# Editing a minibinder against a phage head-tail connector protein

The starting design is a 64-residue helical minibinder that lays its first two helices against a phage gp6-like head-tail connector protein from Clostridium.

Target sequence: MNNILEDLKLKLNITWEDQDELLNHIINSSKEYLNYIAGRSIDYTMPFNKSILLECCRYDYNNARELFEINFNRELIALQIKNLVTEVNYDIK

Starting sequence: SNATPAERLALGLKAGLRAVEVLRSPGITEERRAEVLRRTEEFIDRIFKEDPVAVLNEFLGDLN

Predicted structure:
Amino acid sequence: MNNILEDLKLKLNITWEDQDELLNHIINSSKEYLNYIAGRSIDYTMPFNKSILLECCRYDYNNARELFEINFNRELIALQIKNLVTEVNYDIK
Amino acid sequence: SNATPAERLALGLKAGLRAVEVLRSPGITEERRAEVLRRTEEFIDRIFKEDPVAVLNEFLGDLN
């Protein structure tokens, strides 16, 4: 069950459906950006990754996309390292 | 000290990729794995408090 659109609408105080196509486009473009920043595809069901995605979407929706990388620089570095390091499986057999 | 946000992201990617390389080393002990993970947390905290290039170089040196 994908709840990213509904969570984004809650974050933006949007209660109607006429912007759903725009919001889905923003979600998809934000995922592309964050995957590029992290160097790999990210699991956005994980709470930390999802929170960063939603903030990126909020900045884009408010025409402030250029400020996101500046204001969330620490979180983006954590995103890079956490997602790279988490993918390393320790050997549990 | 005058790293741009984009330059910090490049340094972060280098740190993460090096950490992965060490974590995948054959025969790595659990003690060394825990140490590497601890140093990645330390890196994240320090890169905004100190000279980012110096922090990265120290991180890379500590993992050799």

The binder's Leu9 sits among the target's Ile37, Glu69, Leu76 and Ile77. On binder helix 2, Ile44 and Phe48 cover the target stretch from Asn73 to Ile81, and Asp45 forms a salt bridge with target Arg74.

All structures and effects on binding here are computed, not measured. Each variant is compared with the reference, the best design so far.

## L13I/L37W/F48H

Problem: What do L13I in helix 1 and L37W/F48H in helix 2 do together?

Solution: The variant is predicted to bind more weakly. Ile13 settles against target Gln80, Trp37 trades target Val85 for Lys82, and His48 loses target Ile77, as does binder Arg8. Reduced hydrophobic contact may be the cost, though no edit is isolated.

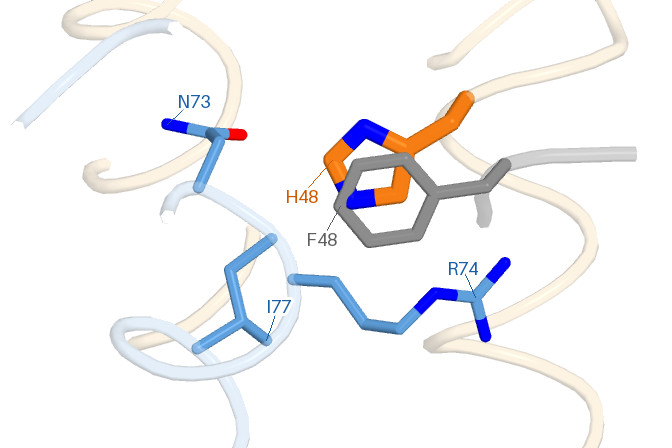
F48H beside target Asn73, Arg74 and Ile77, with the old side chain gray, the new one orange and target residues blue. Dashes in these pictures mark polar contacts in a single prediction; the text goes by what most predictions agree on, which may be fewer bonds.

## G12F

Problem: How does G12F, adding a ring to helix 1, affect binding?

Solution: It is expected to reduce affinity sharply, and no reliable complex emerges. Gly12 grazes target Ile77, Gln80 and Ile81, probably leaving too little room for a ring.

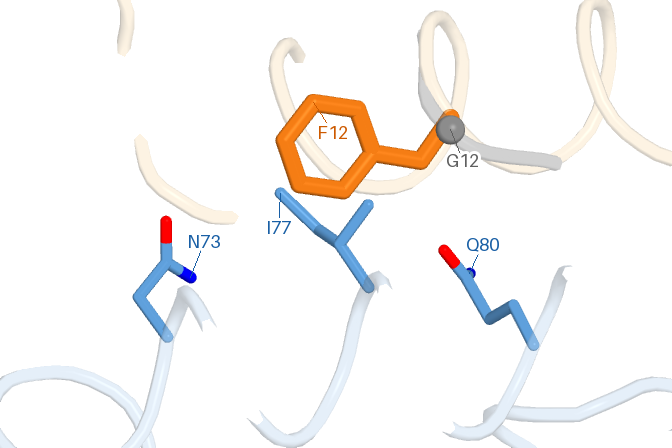
G12F laid onto the reference pose, with target Asn73, Ile77 and Gln80.

## G16A

Problem: What about G16A, one helical turn along?

Solution: Predicted affinity is essentially unchanged, so the edit is not kept. Ala16 rests on target Ile81 and Leu84, which glycine only brushes. The methyl group fits without evident benefit.

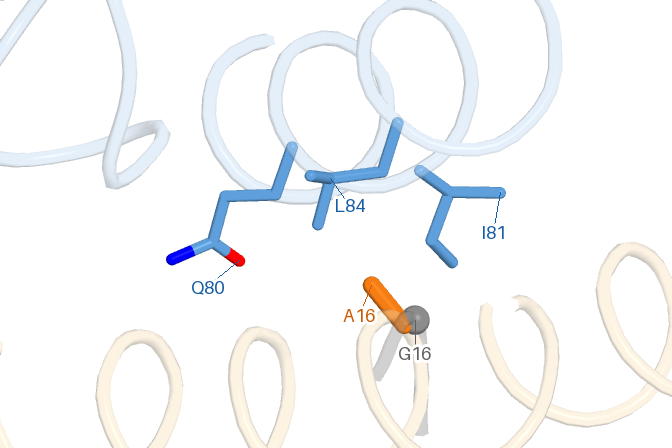
G16A with target Gln80, Ile81 and Leu84.

## R24Q

Problem: Binder Arg24 lies near the similarly charged target Arg40. What does R24Q do?

Solution: The variant is about as likely to bind, by the model, and the reference stays. Gln24 removes the like-charge pairing and still touches target Val88, while binder Ile44 loses target Arg74. Any repulsion seems minor.

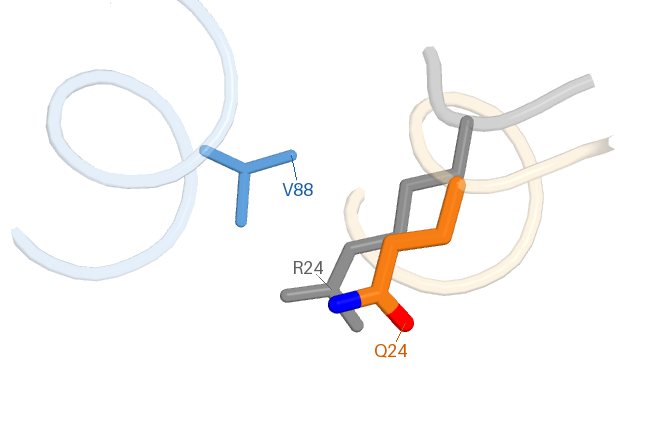
R24Q with target Val88.

## P5N

Problem: What follows from P5N, at the start of helix 1?

Solution: Weaker binding is predicted. Asn5 keeps the backbone hydrogen bond to target Asn73 but gives up proline's contact with target Ile70. Binder Leu9 and Ile44 also lose contacts, suggesting that the rigid, nonpolar ring helps seat the binder.

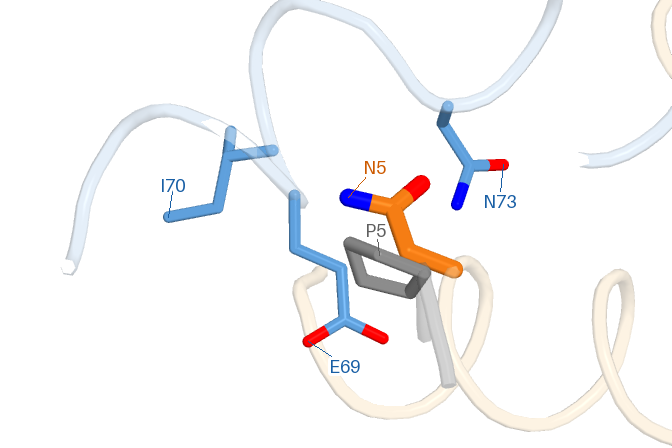
P5N with target Glu69, Ile70 and Asn73.

## I44W

Problem: How does helix 2 respond to I44W?

Solution: The model makes this variant far less likely to bind and cannot place it confidently. Ile44 nestles against target Arg74, Ala78 and Ile81, a space probably too tight for tryptophan.

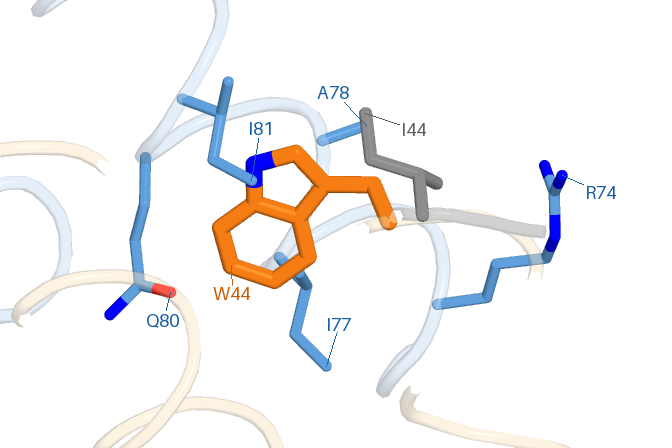
I44W laid onto the reference pose, with target Arg74, Ala78 and Ile81.

## A6Y

Problem: What does A6Y do at the edge of helix 1's contact area?

Solution: It is expected to reduce affinity. Alanine and tyrosine both merely skim target Glu69, so the contacts leave the loss unexplained.

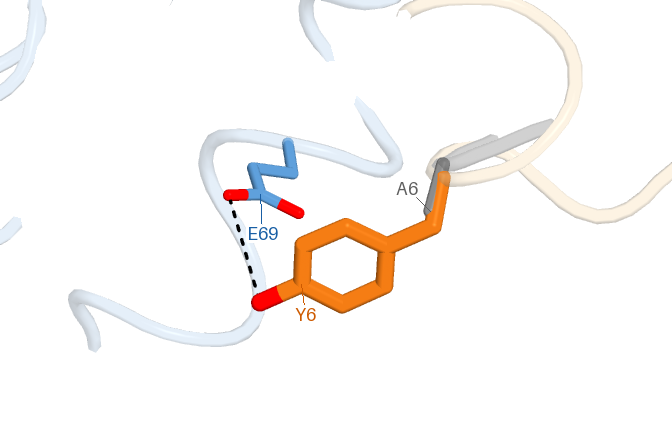
A6Y with target Glu69.

## P5E/A19G/F43M

Problem: How does P5E/A19G/F43M, spanning both helices, fare?

Solution: Much weaker binding is predicted, with no dependable pose. In the reference, Pro5 touches target Ile70, Ala19 brushes target Val85 and Phe43 leans on target Ile81. Glu5 could be repelled by target Glu69, and glycine could loosen the helix, but their effects cannot be separated.

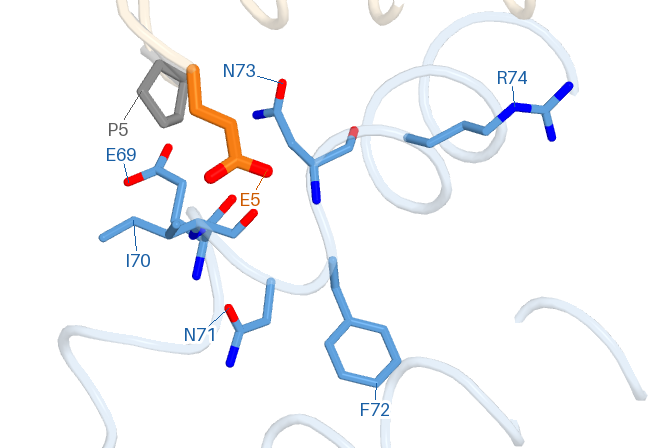
P5E laid onto the reference pose, with target Glu69, Ile70 and Asn73.

## F43Y/F48W

Problem: What happens when F43Y/F48W enlarges two rings on helix 2?

Solution: Predicted affinity falls steeply, and the binder's placement becomes uncertain. The original rings meet target Ile81 and the Asn73, Arg74 and Ile77 patch, respectively. Crowding by Trp48 is plausible but is not tested alone.

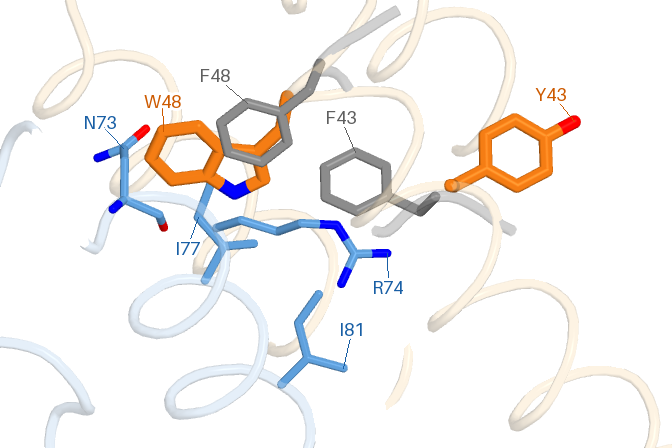
F43Y/F48W laid onto the reference pose, with target Asn73, Arg74, Ile77 and Ile81.

## L9R/L13Q/F48Y

Problem: What comes of adding polarity with L9R/L13Q/F48Y?

Solution: The variant is less likely to bind, by the model. Arg9 gains a salt bridge to target Glu69 and a hydrogen bond to Asn73, but loses Leu76. Gln13 hydrogen-bonds to target Gln80, Tyr48 retains only target Arg74, and binder Pro5 disengages. The new polar bonds apparently fail to repay the lost packing.

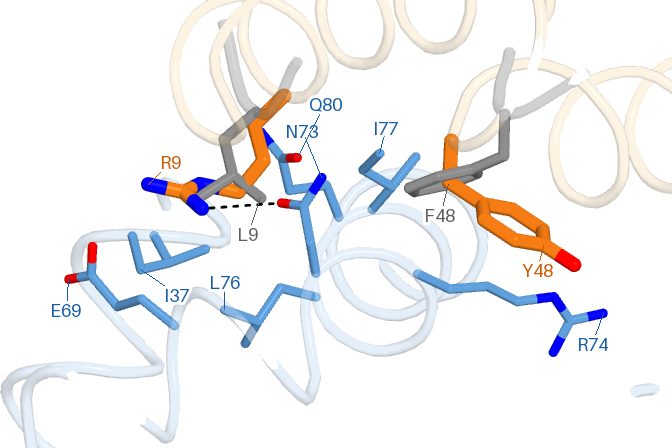
L9R/F48Y with target Ile37, Glu69, Asn73, Arg74, Leu76 and Ile77.

## L13R/E41D

Problem: What is the effect of L13R in helix 1 with E41D in helix 2?

Solution: The pair is expected to enhance affinity and becomes the reference. Where Leu13 made only glancing contact, Arg13 hydrogen-bonds to the backbone of target Tyr36 and lies along Ala38 and Gly39. Asp41 just reaches target Lys82, whereas Glu41 had no stable partner. The backbone bond may contribute, though the edits come together.

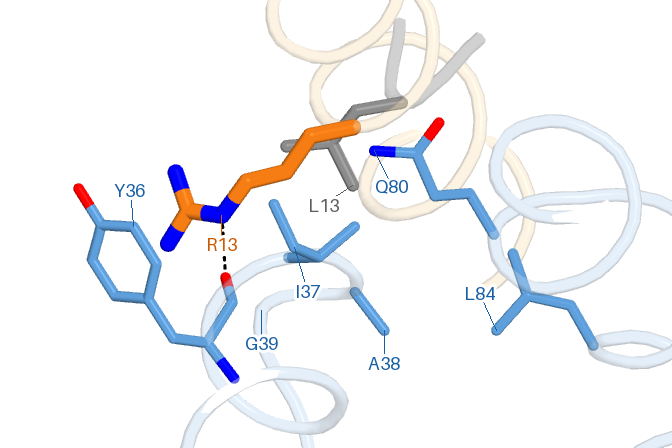
L13R with target Tyr36, Ala38 and Gly39.

## F48Y

Problem: What does F48Y do by itself?

Solution: Binding is predicted to weaken. Tyr48 keeps target Arg74 but loses Asn73 and Ile77, even as binder Ile47 picks up Ile77. This patch seems to prefer a ring without polar groups.

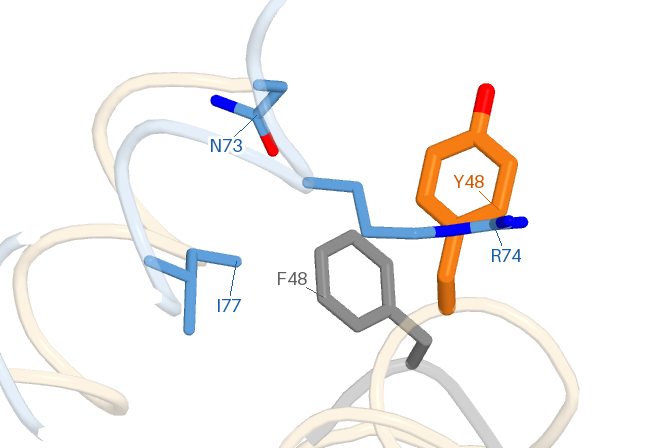
F48Y with target Asn73, Arg74 and Ile77.

## L17K

Problem: How does L17K, placing a charge on helix 1, affect binding?

Solution: This variant is predicted to bind more tightly and is carried forward. Leu17 touches target Gly39 in the reference, while Lys17 has no lasting partner. Binder Leu23 shifts from target Val85 to Leu84, and binder Arg33 reaches Val85. The gain may be indirect, with lysine better suited to an exposed position.

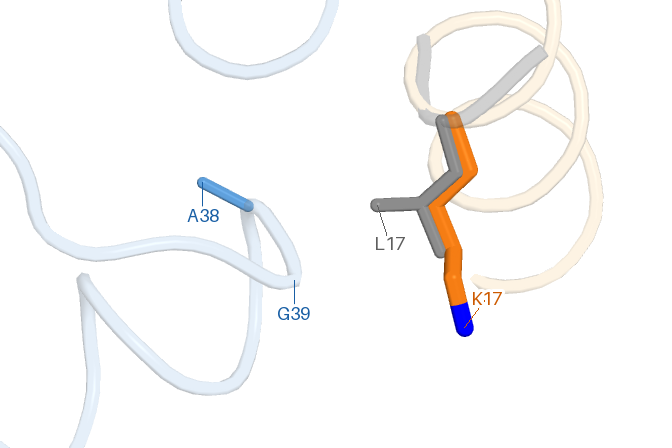
L17K with target Ala38 and Gly39.

## D45Q

Problem: What happens when D45Q removes a charge from helix 2?

Solution: The edit is expected to reduce affinity. Asp45's salt bridge to target Arg74 dwindles to a faint touch, and the new contacts of binder Leu23 and Arg33 disappear. Charge pairing likely helps here.

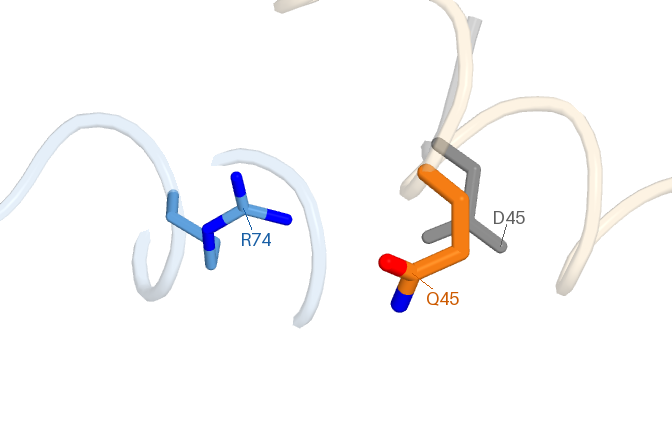
D45Q with target Arg74.

## R13Q/G16A/F43Y

Problem: How do R13Q/G16A in helix 1 and F43Y in helix 2 combine?

Solution: The variant is more likely to bind, by the model, and becomes the reference. Gln13 hydrogen-bonds to the backbone of target Ile37 as well as Tyr36, an apparently good match for an amide. Ala16 touches only lightly. Tyr43 leaves target Ile81, binder Ile47 engages target Arg74 and Ile77, and binder Asp41 loses a salt bridge to target Lys82. No single edit can take the credit.

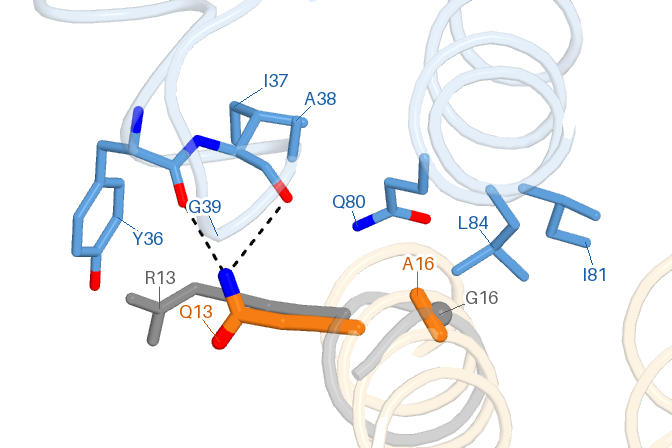
R13Q/G16A with target Tyr36, Ile37, Gln80 and Leu84.

## A6V/L9R/F59I

Problem: What results from A6V/L9R in helix 1 with F59I in helix 3?

Solution: A large drop in affinity is predicted. Arg9 pairs with target Glu69 but abandons Leu76 and Ile77, Val6 drifts from target Glu69, and Ile59 scarcely reaches target Ile81, where Phe59 rested. Binder Gln13 also loses both bonds to the target backbone. Lost hydrophobic anchoring is a plausible cause.

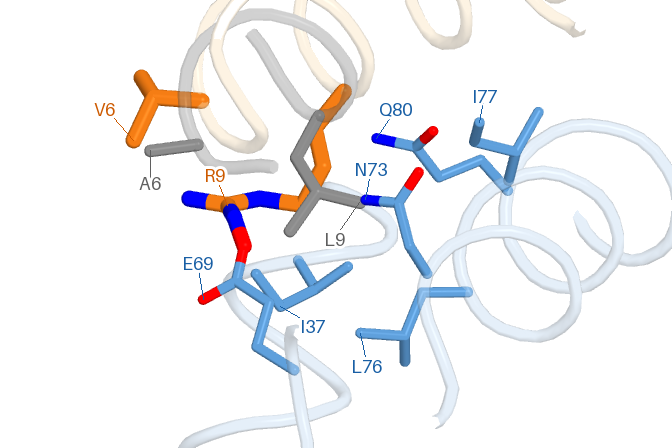
A6V/L9R with target Ile37, Glu69, Leu76 and Ile77.

## What this target wants

The best design carries L13Q/G16A/L17K/E41D/F43Y relative to the start. It is predicted to bind far more tightly, with a confidently modelled interface.

Final sequence: SNATPAERLALGQKAAKRAVEVLRSPGITEERRAEVLRRTDEYIDRIFKEDPVAVLNEFLGDLN

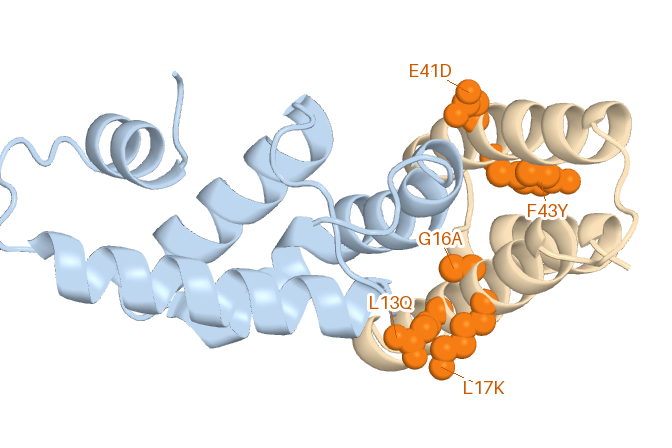
The final complex, with the target pale blue, the binder pale orange and side chains that differ from the start as orange spheres.

The predictions favor snug nonpolar cover for the target's main helical face. Binder Pro5 meets target Ile70, and binder Leu9 sits among target Ile37, Leu76 and Ile77. Binder Ile44 and Phe59 cover target Ile81, while binder Ile47 and Phe48 meet target Arg74.

Around that core, they favor polar binder residues: a hydrogen-bond donor at 13 for the backbone of target Tyr36 and Ile37, and lysine over leucine at 17. Aspartate is preferred to glutamine at binder position 45, although its salt bridge is not among the final contacts.

They disfavor bulky rings at binder positions 6, 12 and 44, and replacing Pro5 or Phe48. Arginine at binder position 9 appears only in combinations predicted to bind more weakly, so a salt bridge looks like a poor trade for leucine's hydrophobic fit.